Student: The target is YhcF, a GntR-family DNA-binding transcriptional regulator from Burkholderiaceae: MVPLAIADQMEEAIRDGRLCTGDRLPTQRALADDLGFHLNTINAAFREAARRGLIESRTRRGSVVSATP

The starting binder is a nanobody: EVQLVESGGGLVQPGGSLRLSCAASGFTDDYHSMSWVRQAPGKGLEWVAVINSVIGFIDYVDSVKGRFTISRDNAKKSLYLQMNSLRAEDTAVYYCARIRYGGSRDVSDDNIVRGQGTLVTVSS

Co-folded model of the target and the binder:
Amino acid sequence: MVPLAIADQMEEAIRDGRLCTGDRLPTQRALADDLGFHLNTINAAFREAARRGLIESRTRRGSVVSATP
Amino acid sequence: EVQLVESGGGLVQPGGSLRLSCAASGFTDDYHSMSWVRQAPGKGLEWVAVINSVIGFIDYVDSVKGRFTISRDNAKKSLYLQMNSLRAEDTAVYYCARIRYGGSRDVSDDNIVRGQGTLVTVSS
């Protein structure tokens, strides 16, 4: 369940103030290359984070942290 | 120019603790991960931990989970490794590193940027 673990860690980082609303995220491809995961894994993690309301995905602008207290 | 400088190593008894530090400079992007890798005497490089502060991701090799904690200063490019409950098998030179290819878990000379390292010796 690596995608869920990634989303869980993003959620914790937001709660701890390590990620803030409006922070821009790297592209999914850049993250997959950086962390050594398959692109599909990062995509699933981002979809889950979006489902939780932690990030907002944009087609041409990338993803941003959108969590509201 | 990338510079990585490790510090904090030393001699410690089994069960002891050490905190390693890494001063990083010269990186041109804000979204890179940073790792700790280690090399025991006569052995190859082993990945230990990774942090990506941009998405809050942290992971460890199984042998150190629950004992080591990686952290990074969000405003600075300082990287830390808190090592608790040290064991003799943790004896190694520890490097802070950026691993650019094939993922952070597969370490080779071709895909790593690292400093000079700091020696940790765990001995009775």

How does it sit on the target?

Tutor: Every structure and outcome here is predicted, not measured. Numbering runs sequentially along each chain, without an antibody scheme. From the binder's CDR1, Y31 rests on target P26 and S33 hydrogen-bonds to target D34. In CDR2, N52 also bonds to D34, V54 meets P26, I55 lies against target L31, and F57 covers target I6, L35 and F37. The backbone of binder I58 bonds to target Q9, and R105 in CDR3 leans on target F37.

Student: Should the I55L/F57L mutant bind worse than this starting design?

Tutor: Yes, it is predicted to bind worse. Binder I55 and F57 cover a hydrophobic patch made of target I6, L31, L35 and F37, and the mutant cannot be placed reliably. Leucine keeps the greasy character, so shape probably matters at one or both positions. The start remains the running best.

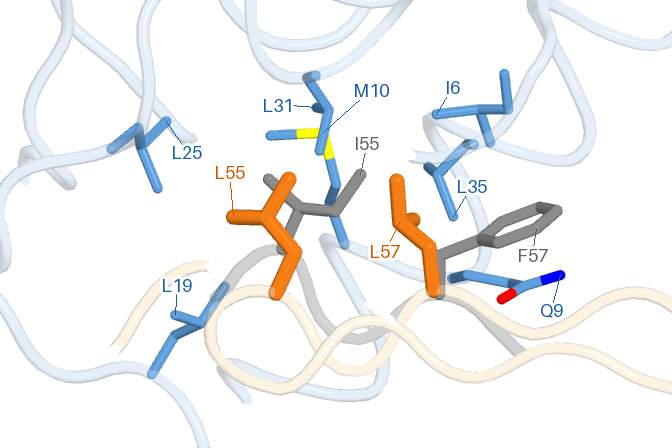
I55L/F57L is shown near target I6, L31 and L35, with old side chains gray, new ones orange and target residues blue. Each close-up shows one of several predicted models, with close polar atoms joined by dashes; the text follows the consensus of the predictions, so the two can differ.

Student: What does H32Y/G103T do to the interaction?

Tutor: It loosens the modelled interaction. H32 in CDR1 only grazes target D34, and G103 in CDR3 skims target D33, L35 and G36. Both swaps add bulk, but without a trustworthy pose the contacts cannot say which hurts.

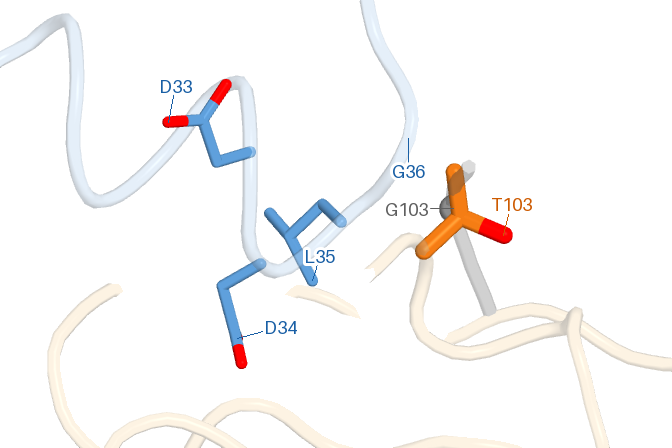
G103T is shown beside target D33, D34, L35 and G36.

Student: Does S33K/R105M improve binding, or is it a liability?

Tutor: It's a predicted liability. Binder S33 holds target D34 through both backbone and side chain, while binder R105 lies on target F37. The mutant's placement is uncertain. Lysine complements aspartate in charge, but may be too long to replace serine's close hydrogen bond. R105M could also contribute.

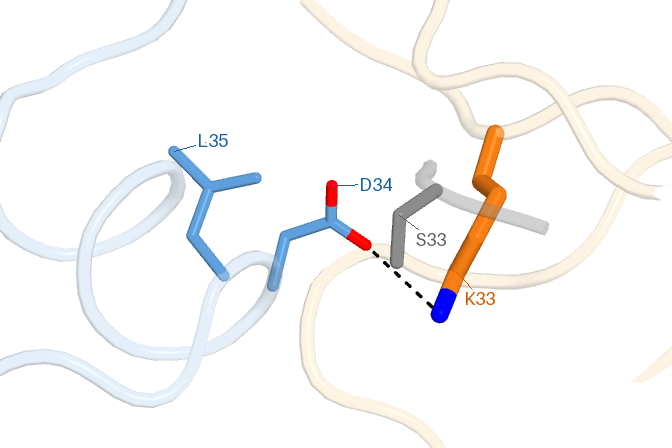
S33K is shown with target D34 and L35.

Student: Should G103Y bind worse than the running best?

Tutor: Yes, weaker binding is expected. A large ring replaces a flexible glycine that just brushes target D33, L35 and G36. No dependable pose emerges, so the contacts don't explain why tyrosine fares poorly in this version of the binder.

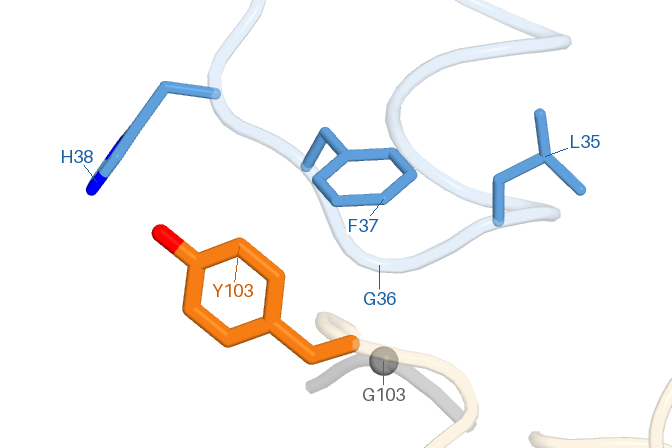
G103Y is shown near target L35, G36, F37 and H38.

Student: Say what R98N/S104V does to the interaction.

Tutor: It loosens it, by prediction. In CDR3, R98 makes glancing contact with target D34, and S104 with target D34, L35 and G36. Losing a positive charge near that aspartate might cost something, but the mutant's position is unresolved and neither swap is isolated.

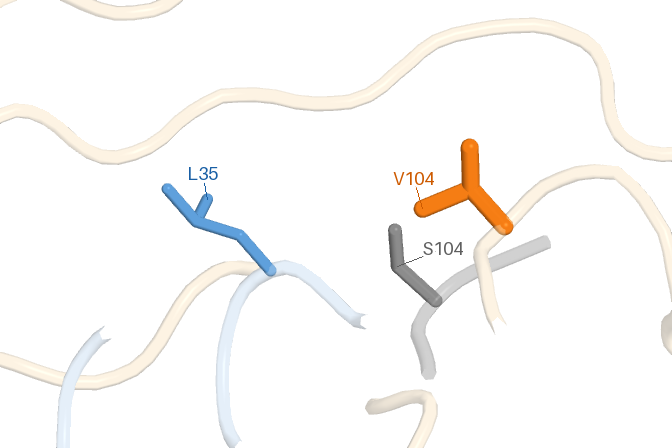
S104V is shown next to target L35.

Student: Is F57Y/S104Y an improvement or a liability?

Tutor: It improves predicted binding and becomes the running best. Binder Y57 keeps the old ring's contacts with target I6, L35 and F37. Binder Y104 settles against target L35 and F37, where serine had little reach, and binder R105 loses its contact with F37. The added aromatic cover plausibly helps, though the two swaps share the result.

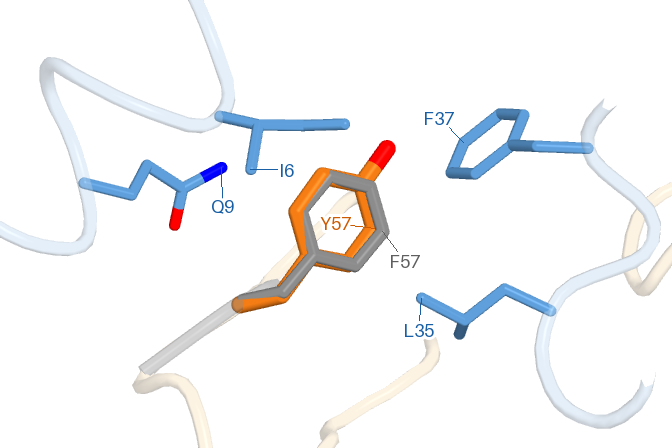
F57Y is shown among target I6, Q9, L35 and F37.

Student: Would G56D bind worse than that new running best?

Tutor: Yes, it is predicted to be far worse. G56 in CDR2 lies lightly against target Q9, A13, R18 and L19, and the mutant has no reliable placement. Aspartate might seem a partner for R18, but this spot may need glycine's small size or unusual backbone freedom.

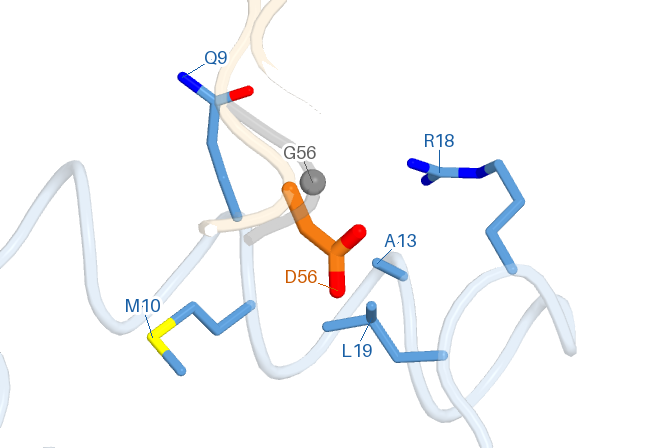
G56D is laid onto the earlier design's pose, near target Q9, A13, R18 and L19.

Student: What does G56N/Y57E do to the interaction?

Tutor: It greatly loosens the computed interaction, leaving the pose uncertain. Binder G56 again gains a side chain, this time uncharged, while the ring covering target I6, L35 and F37 becomes a carboxylate. Crowding at 56 and charge against a hydrophobic patch are both plausible causes.

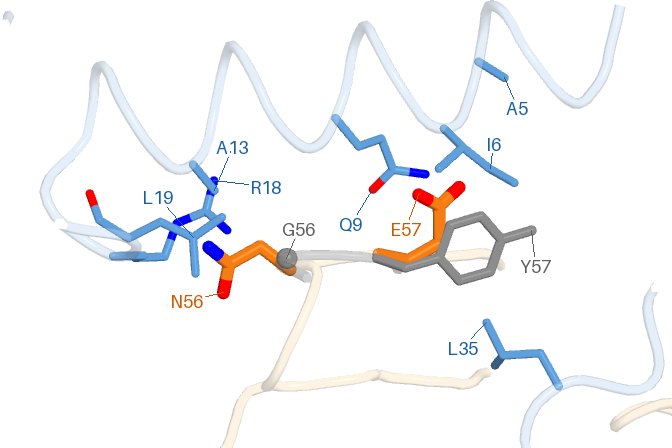
G56N/Y57E is laid onto the earlier design's pose, near target I6, Q9, R18 and L35.

Student: Does S33N/S53F help binding, or is it a liability?

Tutor: It's a large predicted liability. Binder S33 bonds to target D34, and S53 in CDR2 hardly reaches target L19. The mutant cannot be positioned with confidence. Both replacements tried at 33 are longer than serine and may disturb that bonding, but each comes with another swap.

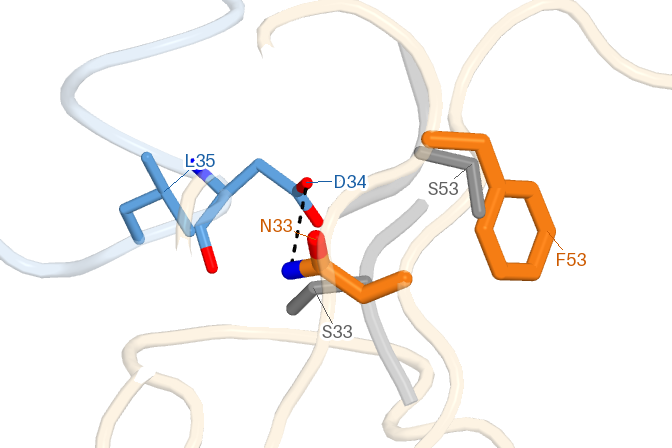
S33N/S53F is shown with target D34 and L35.

Student: Should V54W/G102Y bind worse than the running best?

Tutor: Yes, it is modelled as worse. Binder W54 extends valine's contact with target P26 to A30, L31 and D34. Elsewhere, binder N52 meets target L35, the binder's G56 backbone bonds to target R18, and binder Y57 reaches target Q9. In CDR3, G102 grazes target G36, whereas Y102 finds no lasting partner. The contacts don't explain the loss, and a broader interface need not be a better one.

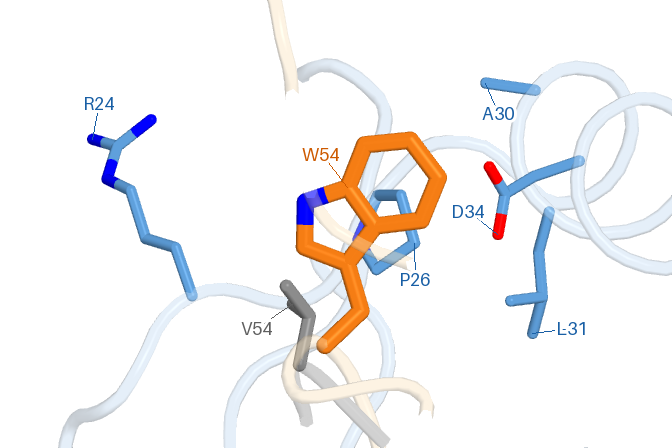
V54W is shown near target P26, A30, L31 and D34.

Student: Tell me what Y57F/I58T does to the interaction.

Tutor: Nothing notable; the predicted interaction holds. Binder F57 covers the same target I6, L35 and F37. Binder T58 keeps the backbone bond to target Q9 and adds a side-chain bond to it. The ring at 57 seems to matter more than its hydroxyl, although the swaps could offset each other. The running best keeps Y57 and I58.

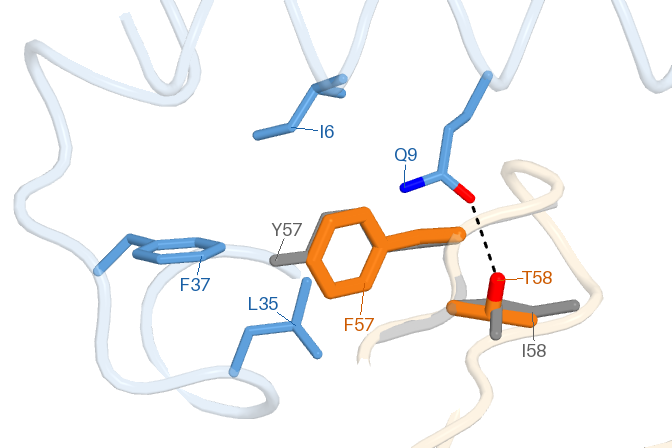
Y57F/I58T is shown with target I6, Q9, L35 and F37.

Student: Does Y57I/Y104F improve binding or hurt it?

Tutor: It hurts predicted binding badly. Both binder tyrosines lie on target L35 and F37, with Y57 also on target I6, and the mutant has no convincing pose. Every mutant lacking a ring at 57 has fared worse, which suggests a need for a broad, flat side chain. Still, the hydroxyl lost at 104 may matter too.

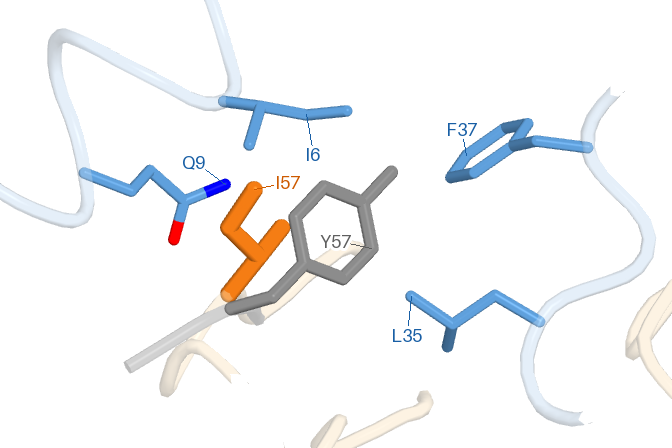
Y57I is laid onto the earlier design's pose, among target I6, Q9, L35 and F37.

Student: Should N52G/V54G bind worse than the running best?

Tutor: No, it is expected to bind about the same. Binder G52 gives up the bond to target D34, and G54 only skims target L19, L25 and P26. Meanwhile, the binder's G56 backbone bonds to target R18, binder I58 rests against that arginine, and binder Y57 trades target I6 for Q9. These shifts may compensate for the missing side chains. The pair is not carried forward.

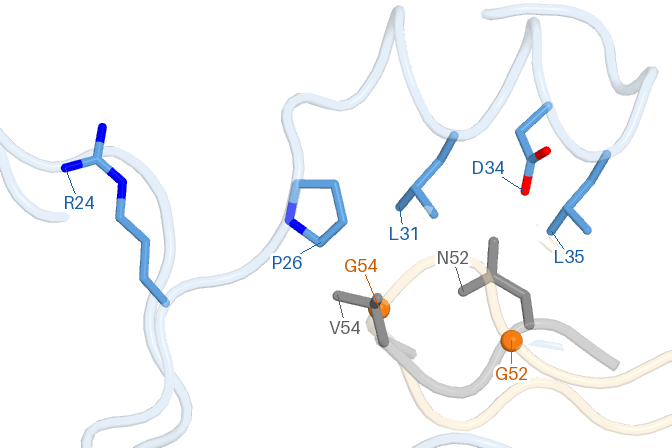
N52G/V54G is shown near target P26, L31, D34 and L35.

Student: What does G103Y do to the interaction in the current running best?

Tutor: It tightens the modelled interaction and is carried forward. Where glycine brushes target L35 and G36, binder Y103 lies against target F37, and binder Y104 gains a backbone-to-backbone hydrogen bond with target L35. The same swap is unfavorable in the start, so its value depends on F57Y/S104Y. Perhaps the neighboring Y104 positions the loop so that another ring can reach the target.

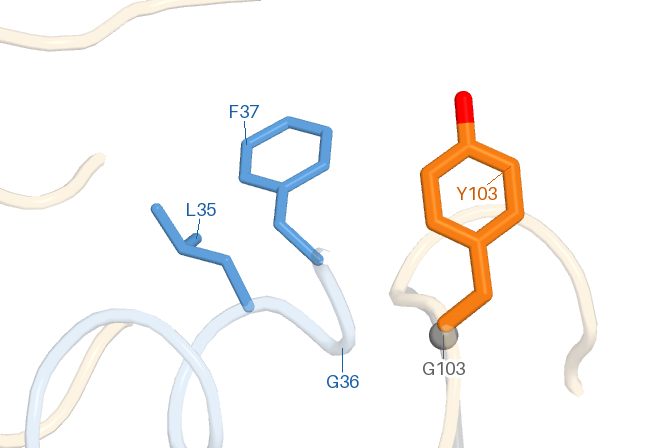
G103Y is shown beside target L35, G36 and F37.

Student: Does Y103S improve binding, or is it a liability?

Tutor: It's a major liability in the prediction. Serine loses the contact with target F37 and merely grazes L35 and G36, and binder Y104's backbone bond to L35 disappears. This single swap suggests that the ring both covers F37 and steadies the adjacent backbone. Y103 stays.

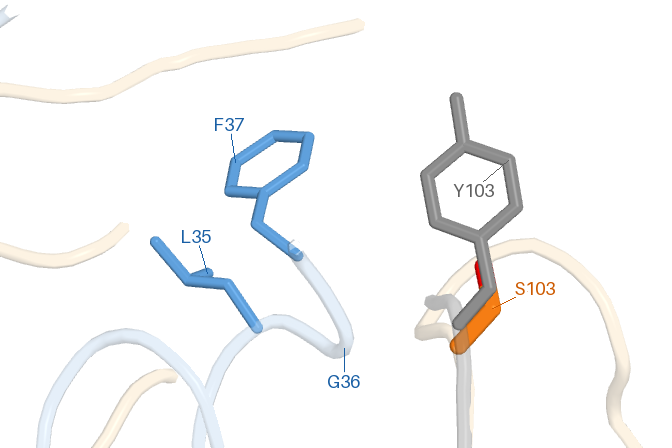
Y103S is shown beside target L35, G36 and F37.

Student: Should H32K/V54G bind worse than the running best?

Tutor: No, it is predicted to bind better, and it becomes the running best. Binder K32, like histidine, only just meets target D34. Binder G54 trades valine's packing against target P26 for faint contact with L19, L25 and P26, while binder I55 now reaches target F46. Lysine may offer attraction to D34, and glycine may let I55 settle deeper, but neither swap is tested alone.

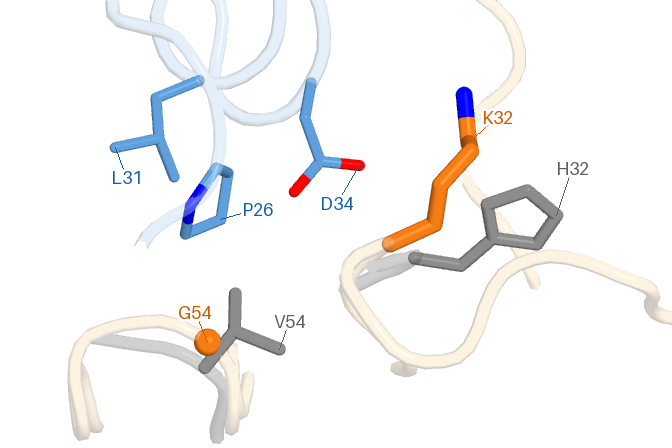
H32K/V54G is shown near target P26, L31 and D34.

Student: Which design comes out best overall?

Tutor: The one carrying H32K/V54G/F57Y/G103Y/S104Y, which is predicted to bind far better than the start and has a confidently modelled interface. Its sequence is: EVQLVESGGGLVQPGGSLRLSCAASGFTDDYKSMSWVRQAPGKGLEWVAVINSGIGYIDYVDSVKGRFTISRDNAKKSLYLQMNSLRAEDTAVYYCARIRYGYYRDVSDDNIVRGQGTLVTVSS

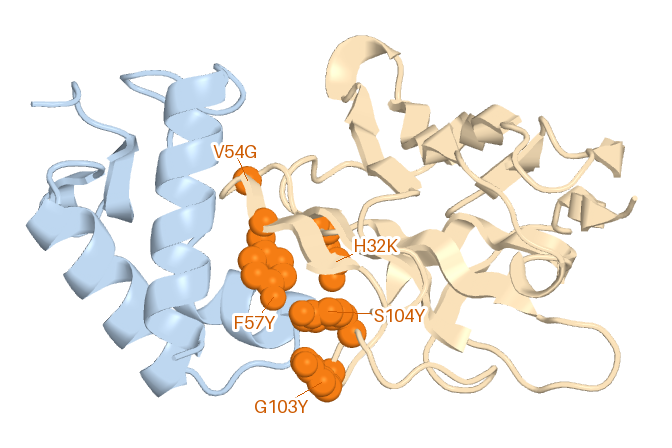
The whole final complex is shown with the target pale blue, the binder pale orange and the side chains that differ from the start as orange spheres.

Student: So what does this target want from a binder?

Tutor: The predictions favor aromatic cover over target L35 and F37. Binder Y57 spans both, along with target I6 and Q9. Binder Y103 lies on F37, and Y104 contacts both while bonding to L35's backbone. Nearby, they favor hydrophobic binder I55 against target M10, L31 and F46, with binder Y31 on target P26. The polar anchors are the binder's short S33 and N52 on target D34, and its I58 backbone on target Q9. Of these, N52 can go when paired with V54G, and 58 accepts threonine alongside Y57F. Lysine at 32 and glycine at 54 are favored as a pair.

The predictions disfavor aspartate in place of binder G56 and serine in place of Y103. Less directly, because the evidence comes from paired swaps, they argue against losing the ring at 57, lengthening S33, or adding bulk at 54 and 102 together. They favor tyrosine at 103 only with Y57 and Y104 in place, so judge each side chain together with its neighbors.